Interviewer: The target is a head-to-tail stopper protein, with this sequence: MPRFYTEQVQIVRPVKVSDKYNPDGEMLSWEGAQRLSVPFKVEVQPRTQYETDENGTRVATRTVWWLCTPRGKNLDVEPTDRIAHAGRDLDVVGEIKRWPAPEFESGVDHVELTLEYKNG
The starting design is an 80-residue minibinder: SLRRYLAAVNVTGYTEKDGEIEAHKVEKEYIVTAKDMYDVFEKAPALFFAGLDSGEYEQMKNAKRLEMWQLLKELDEEVN

Modelled complex:
């Protein structure tokens, strides 16, 4: 599959605070979240799954945005982060996939993320 | 402001035949004038489905599930 590393993104890191009603847990505060620079461009592309309803109509049931780093580039992203892309913050969902490659200084061939954007 | 994008739309439709899953693939490419990649994402599906020929249409209408992958590339460097 072709790769288009054309997209500039930032990591949006929330402030983690103690939850006073659950002291063993943490709450996320997006007020004052850090916006961390990413010094390389990545690929960001959408995938949509459709199913057919009872009327024969195609219904979009899930959309994800795939992010992929260039070869040899690690991305310092955490599961609780968001990714800022083109004026939108996308949620990191699922597993952060870091594919090992000891031949690179980073130790990583590339990183893959699954992202979701929620309208409203 | 509007930008120009290449949108290569790849769709796989999954049908069942004799208890086996069959995959049918259709790829089409467009030049789309859009505000950003999200605007392209919203516009491209309609272009794809409206552009199917009769054979492609029959394959897609019989699929219970479709997976659409859009490969999007901005053709201009400037951000507007």
């Amino acid at each position: 599959m072709p790769r288009f590393y054309t997209e500039q993104v930032q990591i949006v890191r929330p402030v983690k605070v103690s939850d006073k009603y659950n002291p063993d847990g943490e709450m996320l505060s997006w007020e004052g979240a850090q916006r961390l620079s990413v010094p390389f461009k990545v690929e960001v592309q959408p995938r949509t799954q459709y199913e057919t309803d009872e009327n024969g109509t195609r219904v979009a049931t899930r959309t994800v945005w795939w992010l992929c780093t260039p070869r040899g580039k690690n991305l310092d992203v955490e599961p609780t982060d968001r990714i800022a892309h083109a004026g939108r913050d996308l949620d990191v969902v699922g597993e952060i996939k870091r594919w090992p490659a000891p031949e690179f200084e980073s130790g990583v061939d590339h990183v893959e993320l699954t992202l979701e954007y929620k309208n409203g | 402001s509007l930008r120009r994008y290449l949108a290569a739309v790849n769709v796989t439709g999954y049908t069942e035949k004799d208890g086996e899953i069959e995959a049918h693939k259709v790829e089409k490419e467009y030049i789309v004038t859009a505000k950003d990649m999200y605007d392209v994402f919203e516009k491209a599906p309609a272009l794809f489905f409206a552009g199917l020929d009769s054979g492609e249409y029959e394959q897609m209408k019989n699929a219970k599930r479709l997976e659409m992958w859009q490969l999007l590339k901005e053709l201009d460097e400037e951000v507007n």
How does it sit?

Designer: Its third strand runs alongside a target strand, with binder K64, L66, M68 and Q70 pairing backbones with target T52, Y50, T48 and P46. From its first helix, M37 meets target E7, Y38 lies against target W65, H85 and R88, and F41 covers target P46, T63 and W65. All structures and binding effects here come from computation, not experiment. Each trial modifies the best design so far, called the parent.

Interviewer: Is L72→A, on the binder's third strand, a predicted gain, a loss or neutral for binding?

Designer: A loss. L72 rests against target P46 and makes a backbone hydrogen bond to Q45. Alanine keeps neither steadily, which suggests that the larger hydrophobic side chain helps hold this end of the strand down.

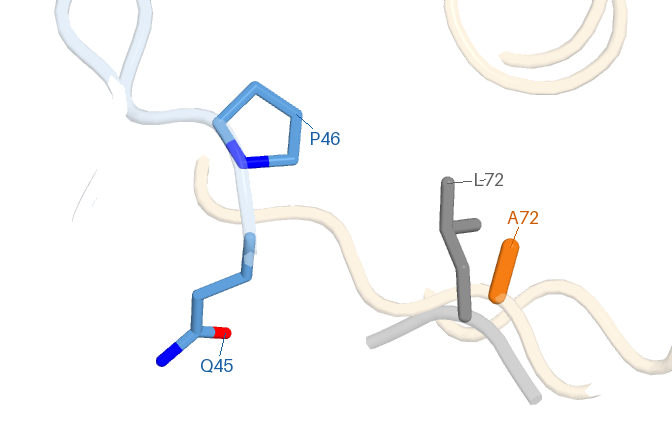
L72→A beside target Q45 and P46, with the old side chain gray, the new one orange and target residues blue. The close-ups each come from a single predicted structure, whose polar contacts are dashed; the text follows the consensus of the predictions, so the two can differ.

Interviewer: What does L71→F, next door, do to predicted binding?

Designer: It strengthens it, and this becomes the parent. Leucine touches target P2, F4 and Q45, while phenylalanine settles against M1. An aromatic ring may suit the target's largely nonpolar N-terminus, though the contacts alone don't explain the gain.

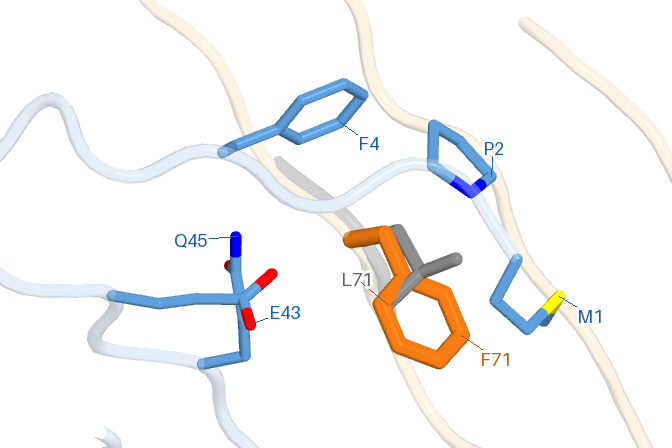
L71→F with target M1, P2, F4, E43 and Q45.

Interviewer: Would Q70→M be expected to raise or lower binding relative to the parent?

Designer: Raise it, most likely, so it is carried forward. Both residues pair backbones with target P46 and lie against its ring, where nonpolar methionine is plausibly a better neighbour than an amide. Contacts shift elsewhere too: binder D36 gains a salt bridge to target R88, while binder M60 and A63 lose backbone hydrogen bonds.

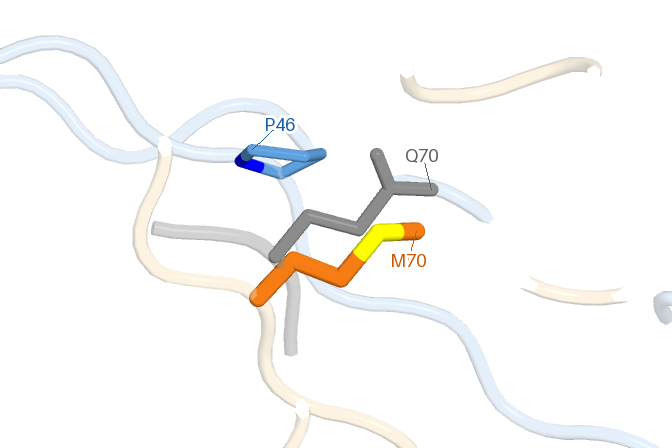
Q70→M beside target P46.

Interviewer: How would you label W69→D: gain, loss or neutral?

Designer: A predicted loss. Binder W69 lies along target R47. Aspartate keeps touching that arginine and adds a salt bridge, while the bridge from binder D36 to target R88 disappears. A broad ring against arginine may be worth more here than a charge pair.

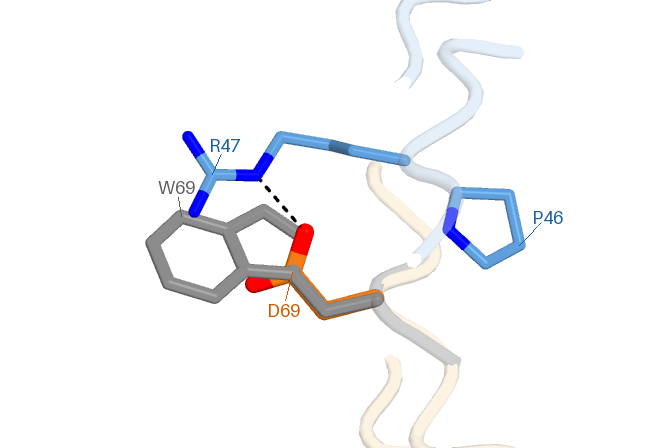
W69→D with target P46 and R47.

Interviewer: What does Y38→K, on the binder's helix, do in the model?

Designer: It weakens predicted binding sharply. Y38 nestles among target W65, H85, R88 and L90 and hydrogen-bonds to H85. With lysine, the binder can't be placed reliably, so there are no new contacts to interpret. Losing the ring and bringing a positive charge near R88 could both hurt.

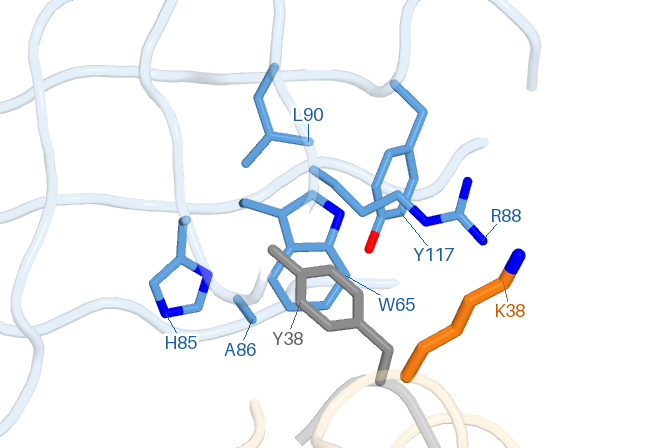
Y38→K with target W65, H85, A86, R88, L90 and Y117.

Interviewer: Is D53→N + M70→F predicted to raise or lower binding?

Designer: Lower it, most likely. Binder D53, on the helix, has a salt bridge to target R58, whereas asparagine finds no lasting partner. F70 keeps methionine's backbone pairing and contact with target P46. The missing bridge is a plausible cause, but the two mutations aren't tested apart.

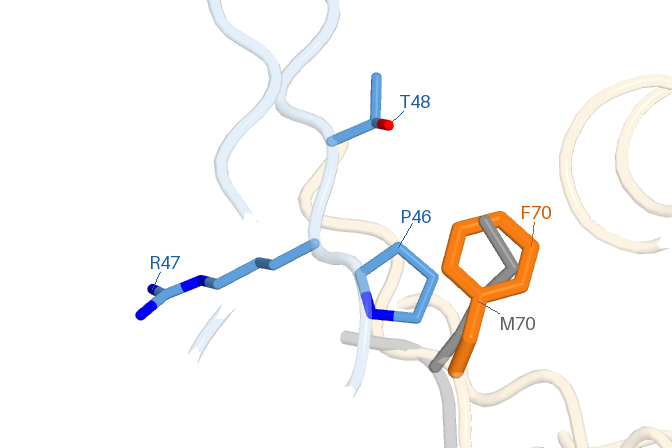
M70→F with target P46, R47 and T48.

Interviewer: Gain, loss or neutral for L66→R + F71→W?

Designer: A loss is predicted. Binder R66 preserves the backbone pairing with target Y50 but sets a positive charge near target R58. W71 reaches target M1, F4 and Q45, where phenylalanine, in this comparison, touches F4. Repulsion may outweigh the wider contact, or tryptophan may itself fit poorly.

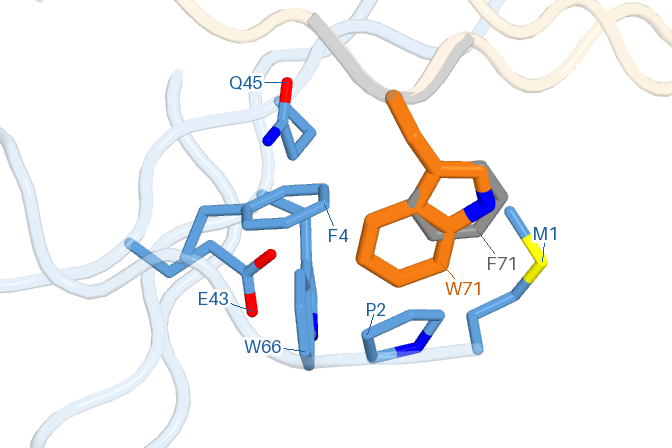
F71→W with target M1, P2, F4, E43, Q45 and W66.

Interviewer: What does F41→A + E67→D do to modelled binding?

Designer: It strengthens it in the prediction, and both mutations join the parent. On the helix, alanine keeps phenylalanine's contacts with target P46 and W65 but gives up T48 and T63. On the strand, E67 only grazes target T48 and Q49, while the shorter aspartate forms a salt bridge with R47. Relieved crowding, the new bridge or both could be responsible.

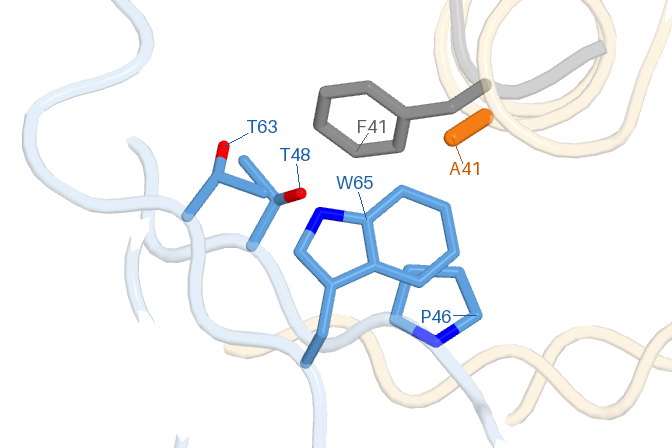
F41→A with target P46, T48, T63 and W65.

Interviewer: Against that parent, would Y38→L + R65→N be expected to raise or lower binding?

Designer: Lower it considerably, by the prediction. Leucine still touches target W65 and R88 and reaches Y117, but loses tyrosine's contact and hydrogen bond with H85. Binder position 65 only brushes target Y50 and E51 with either residue, so I suspect position 38. The bridge from binder D53 to target R58 also goes.

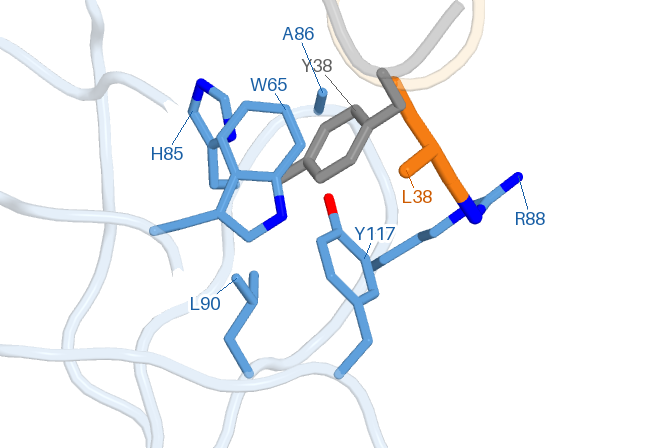
Y38→L with target W65, H85, A86, R88, L90 and Y117.

Interviewer: Is M37→W, on the same helix, a gain, a loss or neutral?

Designer: A large predicted loss. Tryptophan keeps methionine's contacts with target E7 and W65 and adds H85, and binder Y38 gains a hydrogen bond to the H85 backbone. Those additions don't explain the drop. Perhaps a bulky, rigid ring fits less comfortably than a flexible chain.

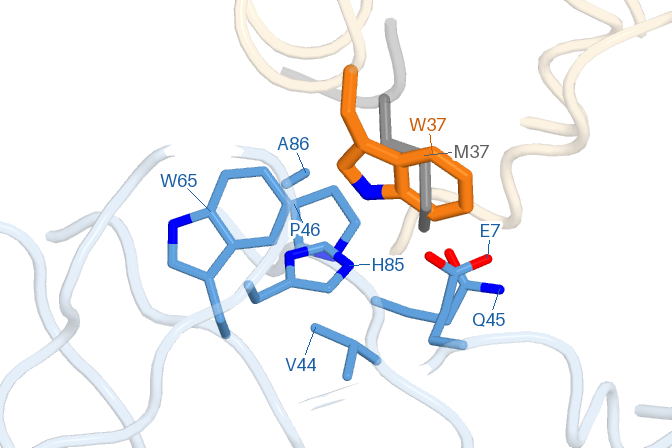
M37→W with target E7, V44, Q45, P46, W65, H85 and A86.

Interviewer: What is the expected effect of L66→T + M68→L?

Designer: Nothing notable; predicted binding holds steady, and the parent stays. These binder positions keep their backbone pairing with target Y50 and T48, and leucine lies against Y50 as methionine does. Backbone hydrogen bonds don't require one particular side chain, which probably accounts for the tolerance.

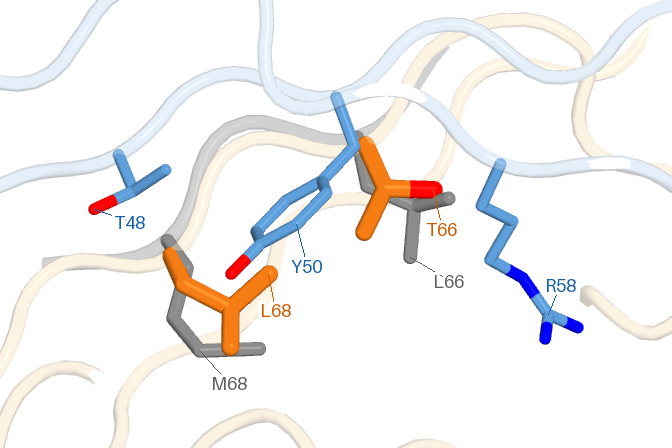
L66→T + M68→L with target T48, Y50 and R58.

Interviewer: Would M37→V + Y38→Q be expected to raise or lower binding?

Designer: Lower it, and by a lot. Valine keeps target E7 but trades W65 for H85. Glutamine touches target W65, A86 and R88 and hydrogen-bonds to both H85 and R88. The added polar bonding apparently can't make up for the lost ring, the lost methionine or both.

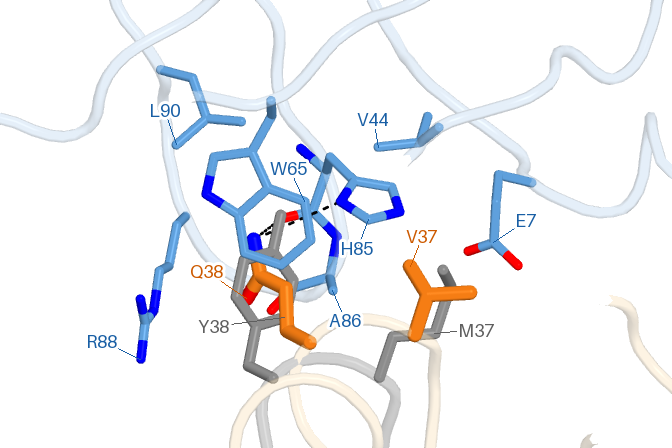
M37→V + Y38→Q with target E7, V44, W65, H85, A86, R88 and L90.

Interviewer: Which label fits R65→K on the binder's strand?

Designer: Neutral, as modelled, so it isn't kept. Arginine skims target Y50 and E51, and lysine leans more closely on E51. The charge is conserved at what seems a peripheral position.

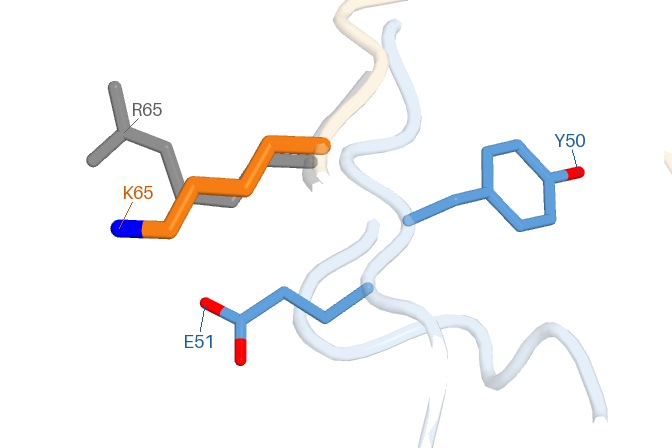
R65→K with target Y50 and E51.

Interviewer: What does M37→S + Y38→W do to predicted binding?

Designer: It weakens it greatly. Serine hardly reaches target E7 and W65, both of which methionine contacts. Tryptophan keeps the hydrogen bond to target H85 and touches W65, R88, L90 and Y117. An aromatic ring and that bond are evidently not enough in this pair, though either mutation could be the cause.

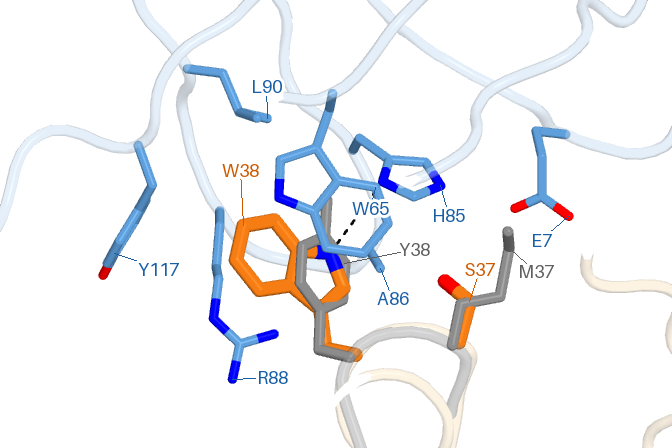
M37→S + Y38→W with target E7, W65, H85, A86, R88, L90 and Y117.

Interviewer: Relative to the parent, is L52→Y + F71→Q predicted to raise or lower binding?

Designer: Most likely to lower it. Binder position 52, on the helix, stays marginal to target R58. Q71 keeps phenylalanine's contact with target M1, adds F4 and Q45, and hydrogen-bonds to E43 and the P2 backbone. The contacts offer no clear reason for the loss, although burying an amide has a cost that such bonds may not repay.

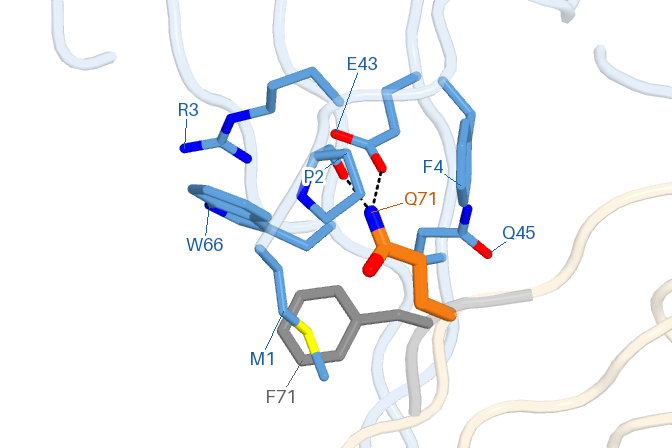
F71→Q with target M1, P2, R3, F4, E43, Q45 and W66.

Interviewer: Gain, loss or neutral for A63→S, in the binder loop before the third strand?

Designer: A large loss, computationally. Alanine makes only glancing contact with target T52, while serine forms a backbone hydrogen bond to it. Meanwhile binder D53 loses its salt bridge to target R58. The loop may shift unfavorably, but the contacts don't account well for so large an effect.

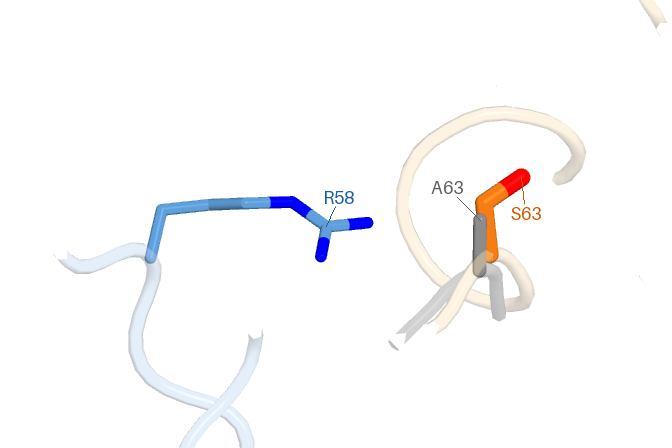
A63→S near target R58.

Interviewer: What does L66→I + L72→I do?

Designer: Nothing notable to predicted binding, so the parent is retained. I66 keeps the backbone pairing with target Y50 and adds side-chain contact there. I72 preserves leucine's contact with target P46 and its backbone bond to Q45. Unlike alanine, isoleucine seems to supply enough hydrophobic bulk at 72.

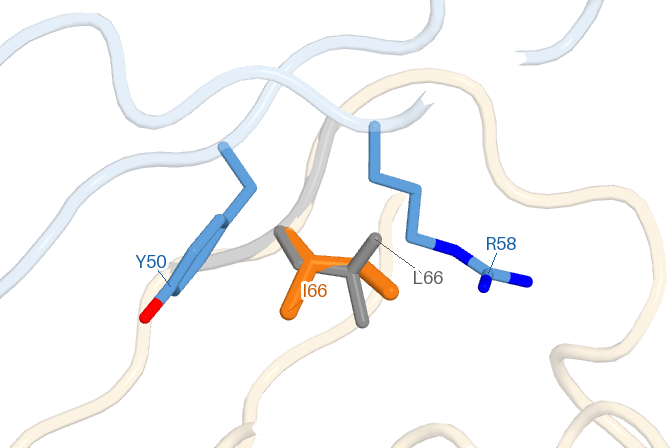
L66→I with target Y50 and R58.

Interviewer: Which design comes out best overall?

Designer: The one carrying L71→F + Q70→M + F41→A + E67→D. It is predicted to bind far better than the start, with a confidently modelled interface. Its sequence is: SLRRYLAAVNVTGYTEKDGEIEAHKVEKEYIVTAKDMYDVAEKAPALFFAGLDSGEYEQMKNAKRLDMWMFLKELDEEVN

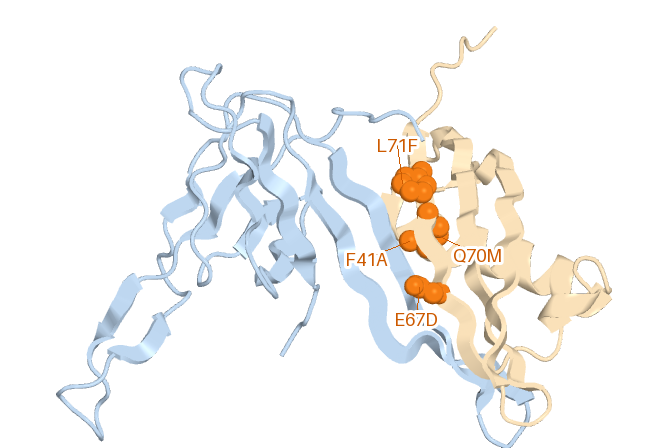
The final complex, with the target pale blue, the binder pale orange and side chains that differ from the start as orange spheres.

Interviewer: So what does this target want from a binder?

Designer: The predictions favor a strand that pairs through binder positions 64, 66, 68 and 70 with target T52, Y50, T48 and P46. Near P46 they favor methionine at 70 and leucine or isoleucine at 72, with phenylalanine at 71 facing the target's N-terminus. Tryptophan at 69 suits target R47, and aspartate at 67 bridges to that arginine, though its benefit is seen only together with alanine at 41. Positions 65, 66 and 68 accept some modest swaps.

On the helix, they favor M37 and Y38 against the target patch of E7, W65, H85 and R88. Every variant altering either one is predicted to bind far worse. They also favor keeping binder A63, and the acidic D53 opposite target R58.

Avoid trimming 72 to alanine, replacing the ring at 69 with aspartate and, more tentatively, placing a positive charge near target R58. Extra contacts or hydrogen bonds are no guarantee either, since several variants gain them and still lose predicted binding.